Client: The target is a putative PIN domain protein from Nitrososphaerota, with this sequence: MASYYYDSYTIIEFLDKNQKYKEYFTEHRGILTALNLMEVSYSLQKHFGFRSTAEHLEPFLPYVVTFDLSDIDAAMKLRLALEKNKKLNISYVDALGYHLAKKHNVLFLTGDRHFKGLDNVEFVK
The starting binder, a 90-residue minibinder, is: MSGLSEEELDRKLDEIFSGMRKIVEEVGDEEIKKLLRESLDYHKEKLEEITDLEEKKERAEELINTAINHAKKEDPEAGREFEKLVKEIL

In silico complex, binder last:
């Protein structure tokens, strides 16, 4: 019974104990992809000095969802539409996450102001 | 940090991050020095985005501890100097 798709930023902030994000991970459930975990691992190593990140990411593995080529096409079509119609240039991983959030009928949880005001978004910052 | 005004908090945070940056500039390994500069900038920018005073106090404590721990992992002497600096200011 997931309520959110966790973008990489919100995961990093939660792991760094930002209380604003605590309830979204403790009182609710979410989904993500391995690409989000890849981004989180990079940030933990680069900015937090972790030499190994597996133990911090392991709790998220049960909530990882897969995606197929149709998801990729839909996400990139969405990204192109946002660029054209809203002049937004969001990352590939965020576009995939936003698409998957809609597909799974969950809210896209993000701190990225580019998403503020878009439908199906829980903006927290 | 309890009881600090916004002006007092901002002044203390400026002292802390400026002092941490000075400590980083004395790190001998150029790759570690670059890494710690970028990490401090990353955490400082996160803190500067916070407008609510009580949230900023809480988050500052967390981000300062994160910076100390990261420095300890990369350069233990810098990490100890970070700790000493923070104790002197707070």
What should a reader know about the evidence?

Consultant: Both the structures and the outcomes discussed here are computed predictions; no binding has been measured.

Client: The first change is L63K, on the binder's helix 3. How does it fare against the starting design?

Consultant: Predicted binding is much stronger, so L63K becomes the incumbent. Leu63 has only slight contact with the target's Asp16, whereas Lys63 forms a salt bridge with it. The likely reason is charge: lysine can pair with an acid and leucine cannot. The surroundings shift too. The binder's Glu62 gains a salt bridge with the target's Lys17, while Glu55 loses one with the target's Lys20.

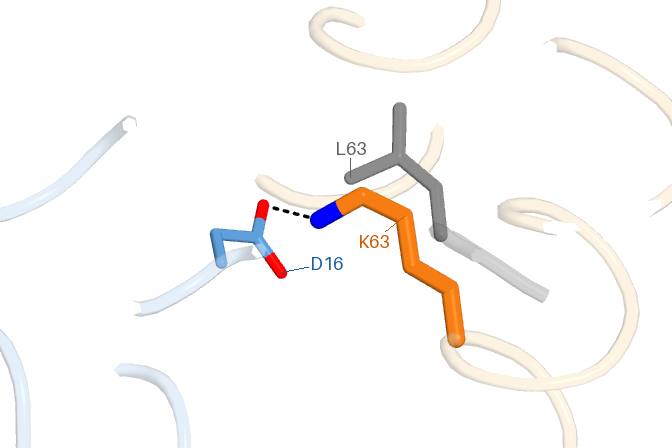
L63K in close-up, with the old side chain gray, the new one orange and the target's Asp16 blue. Here and below, any dashes link polar atoms that lie close in one sampled model; the discussion ignores those that don't recur across predictions.

Client: Next is L35F on helix 2, which swaps one hydrophobic side chain for a larger, aromatic one. What happens?

Consultant: L35F is strongly disfavored by the calculation, and the incumbent stays. Leu35 lies against the target's Lys46. The model cannot place Phe35 with confidence, so the contacts don't explain the loss. Phenylalanine's extra bulk may be hard to fit here, but that is only an inference.

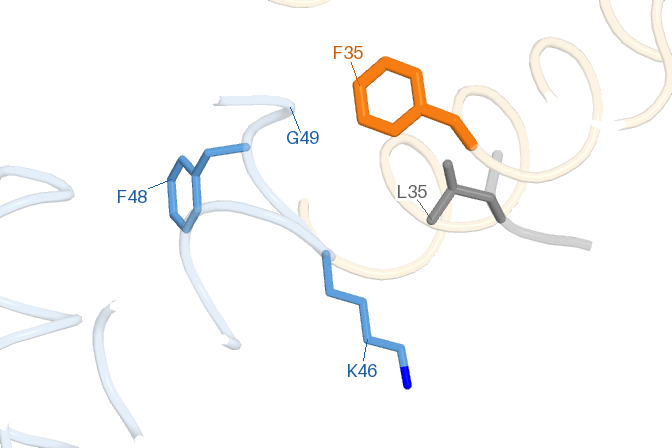
L35F in close-up, with the target's Lys46, Phe48 and Gly49.

Client: What about Y42P/E49Q, two changes on helix 2?

Consultant: The pair is predicted to bind much more weakly and is not kept. In the incumbent, Tyr42 rests against the target's His47 and Phe48, and Glu49 forms a salt bridge with the target's Lys125. Neither replacement has a reliable predicted position. Proline tends to disrupt helices, which may contribute, but this round cannot divide the blame between the two changes.

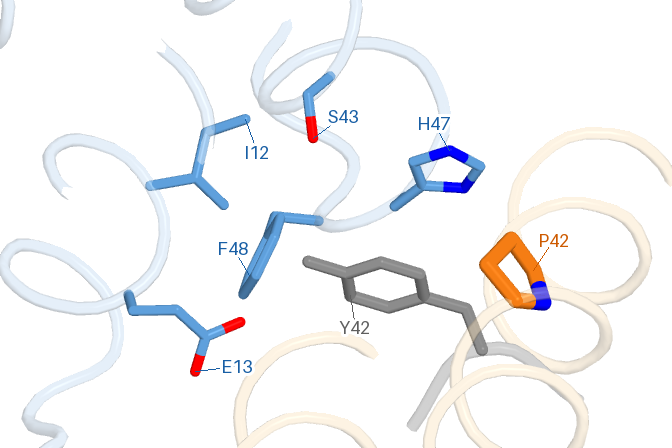
Y42P in close-up, with the target's Ile12, Glu13, Ser43, His47 and Phe48.

Client: Y42L/K73E keeps position 42 hydrophobic and reverses the charge at position 73, on helix 3. Does the calculation favor it?

Consultant: No, predicted binding is much weaker, and the incumbent stands. Tyr42 has its contacts with the target's His47 and Phe48, and Lys73 hydrogen-bonds to the backbone of the target's Gly49. With the changes, neither side chain is placed confidently. Leucine lacks tyrosine's aromatic ring, but the effect of K73E is mixed in, so neither change can be singled out.

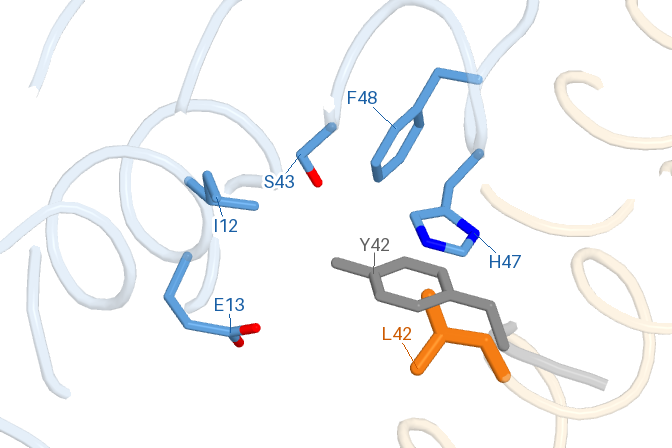
Y42L in close-up, with the target's Ile12, Glu13, Ser43, His47 and Phe48.

Client: And Y42E, tried alone?

Consultant: It is much weaker by prediction, and the incumbent is unchanged. This time the loss belongs to position 42 itself. Tyr42 lies against the target's His47 and Phe48, while the pose of Glu42 is uncertain. A charged side chain is probably a poor substitute for an aromatic one beside Phe48.

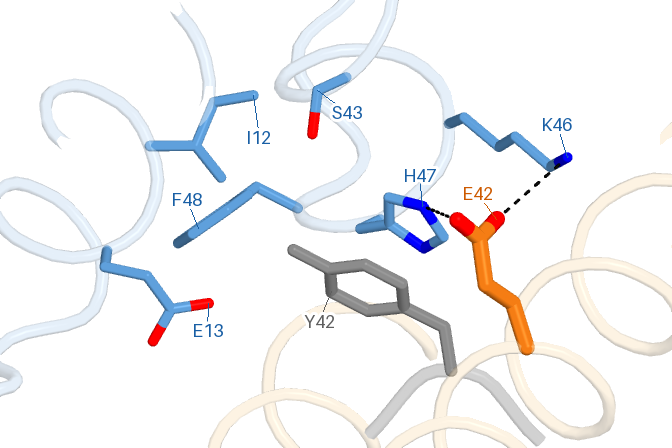
Y42E in close-up, with the target's Ile12, Glu13, Ser43, Lys46, His47 and Phe48.

Client: K73Q removes the positive charge at position 73 on helix 3 but keeps a polar side chain. Where does that lead?

Consultant: To much stronger predicted binding, and K73Q joins L63K in the incumbent. Both Lys73 and Gln73 hydrogen-bond to the backbone of the target's Gly49, but Gln73 also lies against the target's Arg51. Lysine and arginine carry like charges, so a neutral side chain probably sits more comfortably there.

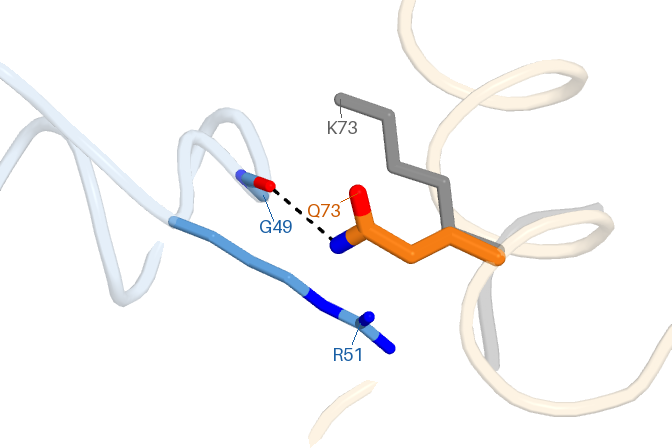
K73Q in close-up, with the target's Gly49 and Arg51.

Client: Now R59K on helix 3, which keeps the positive charge. Is that enough?

Consultant: Apparently not: R59K is predicted to bind far more weakly, and the incumbent stays. Lys59 keeps both the salt bridge with the target's Asp16 and the hydrogen bond to that residue's backbone. What goes is Arg59's packing against the target's Lys17 and Asn18. Nearby, the binder's Glu55 loses its contacts with the target's Gln19. Arginine's larger side chain probably covers this loop better.

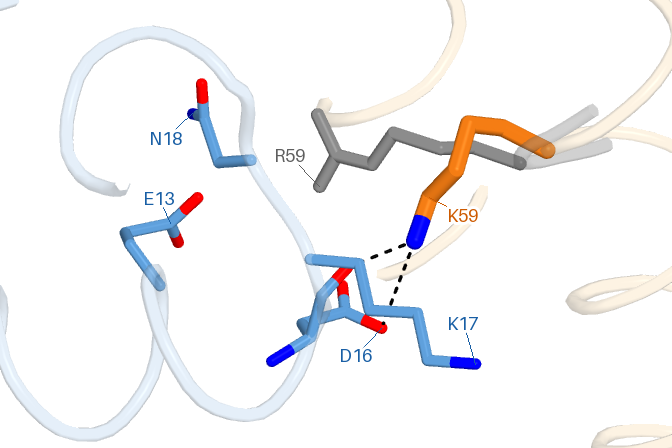
R59K in close-up, with the target's Glu13, Asp16, Lys17 and Asn18.

Client: Position 42 on helix 2 comes up again with Y42K. How does lysine do?

Consultant: Predicted binding drops sharply, and the change is dropped. Lys42 still lies against the target's His47 but no longer against Phe48, where Tyr42 touches both. The binder's Lys46 also ends up near the target's Lys125, a like charge, and no longer packs against Glu13. Losing the aromatic ring beside Phe48 is the likeliest cause.

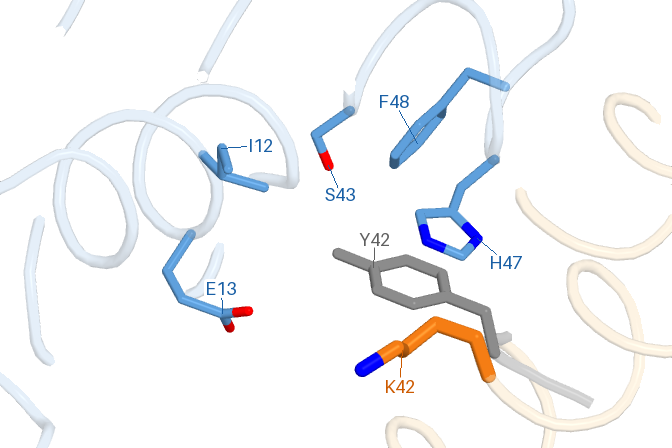
Y42K in close-up, with the target's Ile12, Glu13, Ser43, His47 and Phe48.

Client: L35N/E38D alters two neighbors on helix 2, making one polar and shortening the other. What is the result?

Consultant: The calculation disfavors it, and the incumbent holds. Leu35 rests against the target's Lys46, and Glu38 forms a salt bridge with that same lysine. Asn35 and Asp38 have no lasting contact with the target. Aspartate keeps the negative charge but is shorter, so it may not reach. The separate costs of the two changes remain unknown.

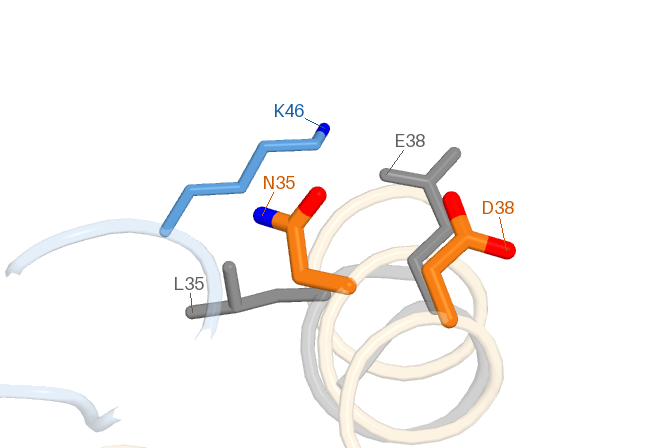
L35N and E38D in close-up, with the target's Lys46.

Client: What does E49P/R59Q do, with one change on helix 2 and one on helix 3?

Consultant: It makes predicted binding much weaker, so it is not carried forward. Glu49 has only slight contact with the target's Tyr9 in the incumbent, and Pro49 has none that lasts. Arg59 loses more: its salt bridge with the target's Asp16 and its packing on Lys17 and Asn18 give way to a single hydrogen bond from Gln59 to the backbone of Lys17. Uncharged glutamine cannot form that salt bridge, though proline's share of the loss is unresolved.

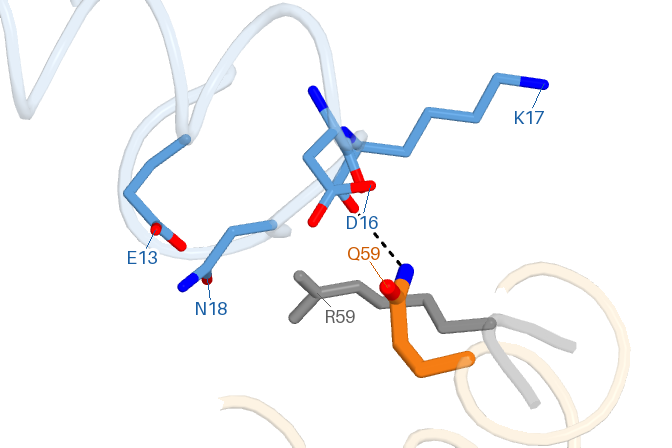
R59Q in close-up, with the target's Glu13, Asp16, Lys17 and Asn18.

Client: H70L puts a purely hydrophobic side chain on helix 3. Better or worse than the incumbent?

Consultant: Worse: predicted binding is weaker, and His70 stays. Histidine lies against the target's Phe48 and Gly49, while Leu70 makes only light contact with Lys46, His47 and Gly49. A flat aromatic ring probably suits this surface better than leucine's branched chain.

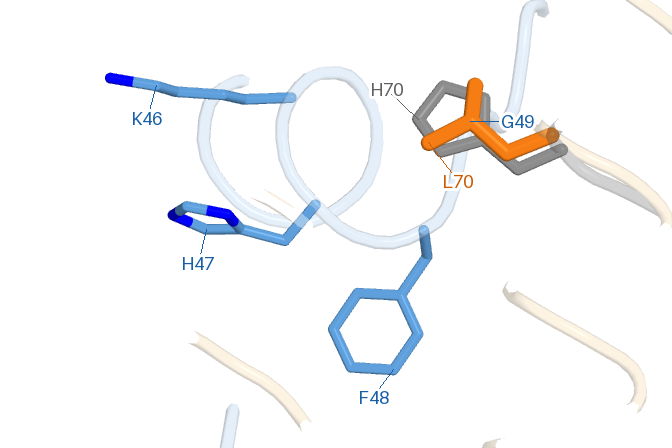
H70L in close-up, with the target's Lys46, His47, Phe48 and Gly49.

Client: T66S, also on helix 3, is a very small change. Does it matter?

Consultant: It does in the prediction, which gives weaker binding, and the incumbent is kept. Thr66 rests against the target's Phe48, but Ser66 merely grazes it. Serine lacks threonine's methyl group, so there is less nonpolar surface to meet the phenylalanine.

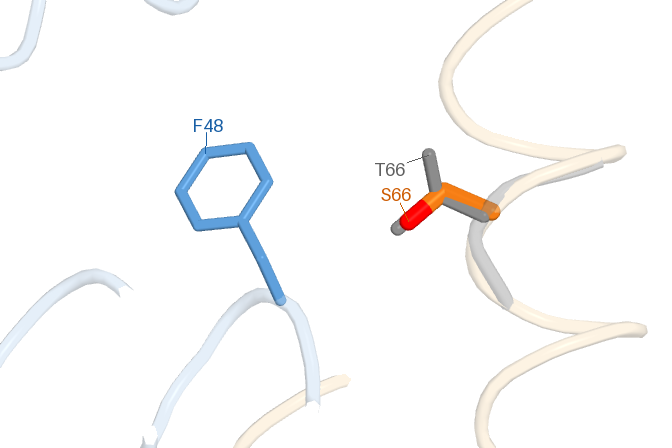
T66S in close-up, with the target's Phe48.

Client: H43L replaces a polar aromatic residue on helix 2 with leucine. How is it ranked?

Consultant: Far below the incumbent, with much weaker predicted binding. Leu43 keeps the contact with the target's Phe48 but loses His43's hydrogen bond to the backbone of the target's His47, which a leucine side chain cannot make. That loss probably matters, although the binder's Lys46 and Glu55 also lose hydrogen bonds to the target's Tyr9 and Gln19.

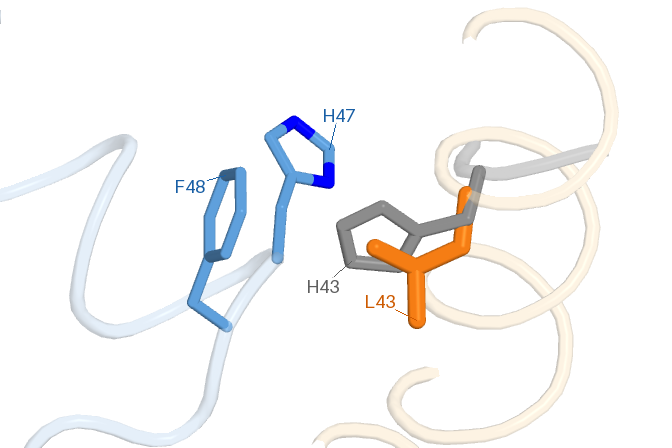
H43L in close-up, with the target's His47 and Phe48.

Client: E38D/K63Y revisits two positions, one on helix 2 and one on helix 3. What comes of it?

Consultant: Much weaker predicted binding; the incumbent remains. Asp38 gives up Glu38's salt bridge with the target's Lys46 and has just a light contact with His47. Tyr63 still engages the target's Asp16, through packing and a hydrogen bond, but without lysine's charge there is no salt bridge. Both changes cost an ionic contact, and the round cannot say which costs more.

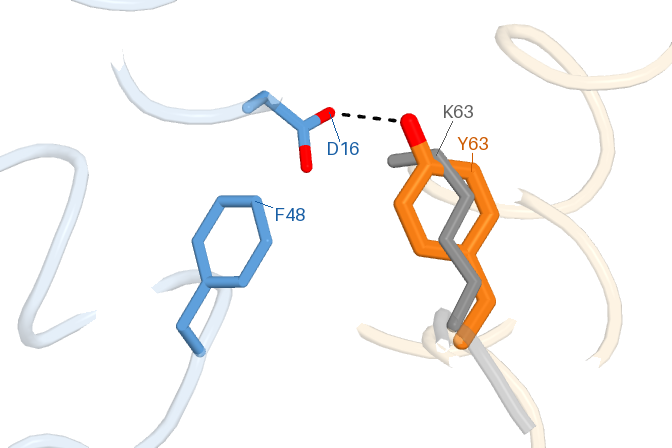
K63Y in close-up, with the target's Asp16 and Phe48.

Client: And E38P/E58L, again split between helices 2 and 3?

Consultant: This one too is strongly disfavored by the calculation and not adopted. Pro38 loses the salt bridge with the target's Lys46, leaving slight contact with it and His47. Position 58 has no steady contact with the target before or after. Suspicion therefore falls on proline, which is uncharged and tends to disturb helices, but the pairing leaves this unproven.

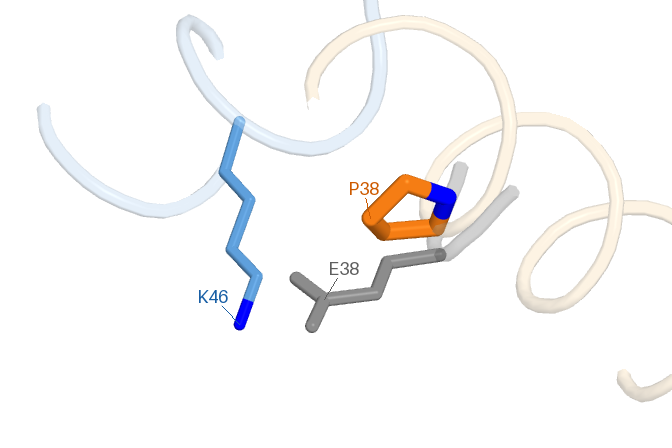
E38P in close-up, with the target's Lys46.

Client: L35I/E55Q looks gentle: a similar hydrophobic residue on helix 2 and a neutral relative of glutamate on helix 3. Is it tolerated?

Consultant: Not well; it is predicted to bind more weakly than the incumbent. Ile35 has less contact with the target's Lys46 than Leu35 does. Glu55 hydrogen-bonds to the backbone of the target's Gln19 and packs against it, whereas Gln55 only skims Lys17 and Gln19. Either change could be responsible.

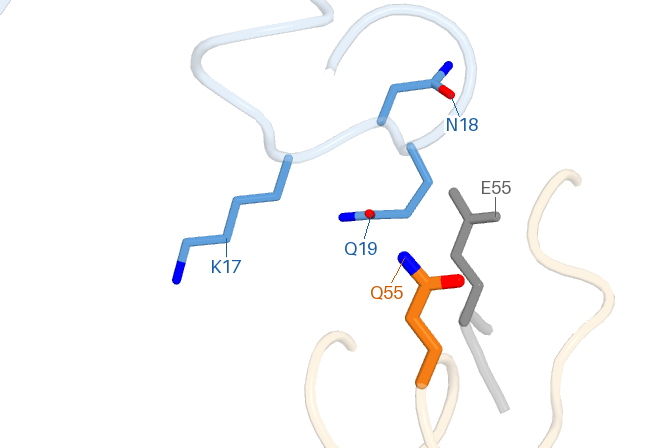
E55Q in close-up, with the target's Lys17, Asn18 and Gln19.

Client: How about E58D/Q73L, both on helix 3?

Consultant: Predicted binding is weaker, and the incumbent keeps Gln73. Position 58 again has no steady target contact with either residue. Leu73 loses the hydrogen bond to the backbone of the target's Gly49 and touches Gly49 and Arg51 only lightly. Leucine cannot form that bond, which makes it the likelier culprit, though not an isolated one.

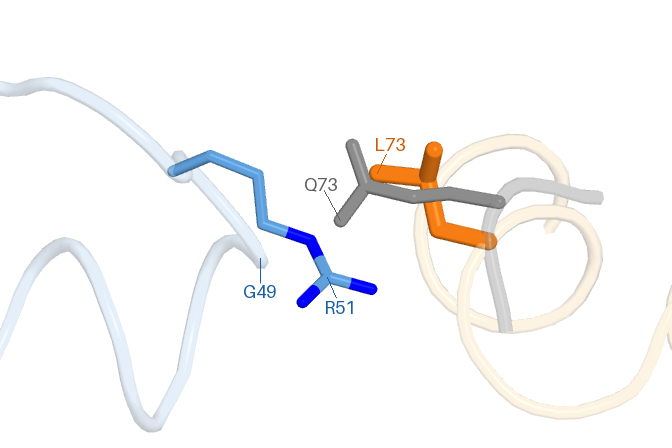
Q73L in close-up, with the target's Gly49 and Arg51.

Client: E38V tests position 38 on helix 2 alone. What does it show?

Consultant: A large loss in predicted binding, so Glu38 stays. Val38 lies against the target's Lys46 but cannot replace the salt bridge, having no charge. The binder's Leu35 and Ser39 also lose their packing on the target's Lys46 and His47. The negative charge at position 38 appears to matter.

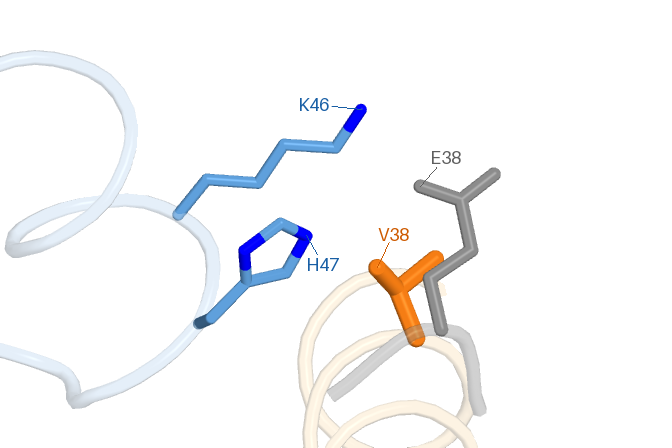
E38V in close-up, with the target's Lys46 and His47.

Client: T66L/H70Y enlarges two side chains on helix 3. How does it compare?

Consultant: It is favored by the calculation, with stronger predicted binding, and becomes the incumbent. Leu66 keeps Thr66's contact with the target's Phe48. Tyr70 covers His47, Phe48 and Gly49 and hydrogen-bonds to the backbone of the target's Lys46, while His70 reaches only Phe48 and Gly49. More nonpolar and aromatic surface around Phe48 probably helps, but the two changes are not separated. The gain comes even though the binder's Leu35 loses its packing on Lys46.

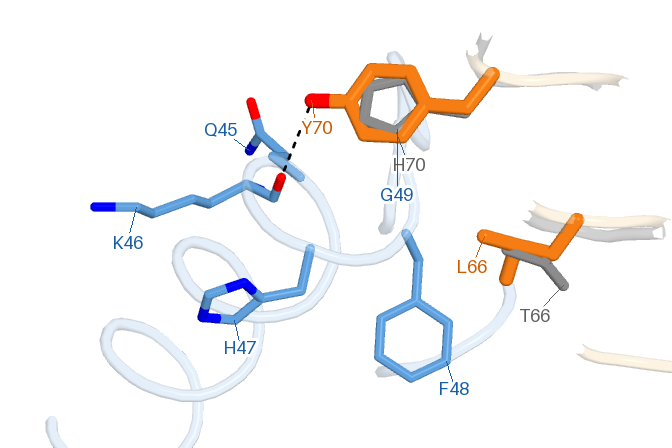
T66L and H70Y in close-up, with the target's Gln45, Lys46, His47, Phe48 and Gly49.

Client: Which design is the overall best, then?

Consultant: The one carrying L63K, K73Q, T66L and H70Y. Its predicted binding is much stronger than the starting design's. Its sequence is: MSGLSEEELDRKLDEIFSGMRKIVEEVGDEEIKKLLRESLDYHKEKLEEITDLEEKKERAEEKINLAINYAKQEDPEAGREFEKLVKEIL

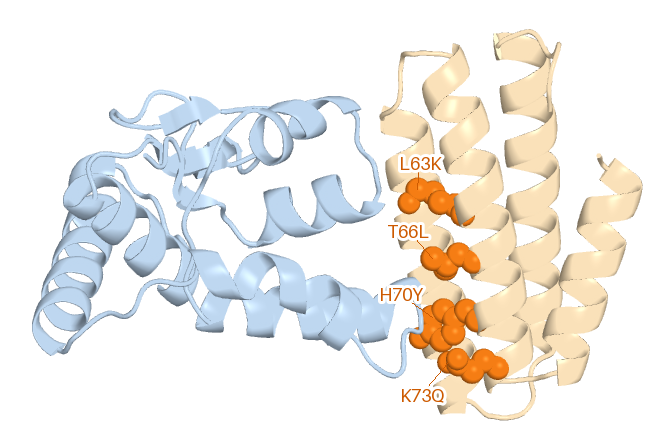
The whole final complex, with the target pale blue, the binder pale orange and the side chains that differ from the start shown as orange spheres.

Client: What does this target want from a binder?

Consultant: The predictions favor an aromatic center with charged and polar contacts around it. Around the target's His47 and Phe48, position 42 calls for tyrosine: glutamate and lysine each fail alone. Position 43 favors histidine, which adds a hydrogen bond that leucine lacks. At position 70, histidine beats leucine, and tyrosine does well alongside Leu66. Position 66 needs enough nonpolar surface to meet Phe48, which serine lacks.

Charge should match the partner. Glu38 faces the target's Lys46, and Lys63 faces Asp16. Arg59 also pairs with Asp16, but size counts as well, since lysine there is much weaker. Position 73 favors glutamine, neutral beside Arg51 and able to hydrogen-bond to Gly49.

The things to avoid are losing the ring at 42, the negative charge at 38 or the arginine at 59, and placing phenylalanine at 35. Proline fares badly at 38, 42 and 49, but always in company with another change, so its own cost is unsettled, as is the value of Glu55.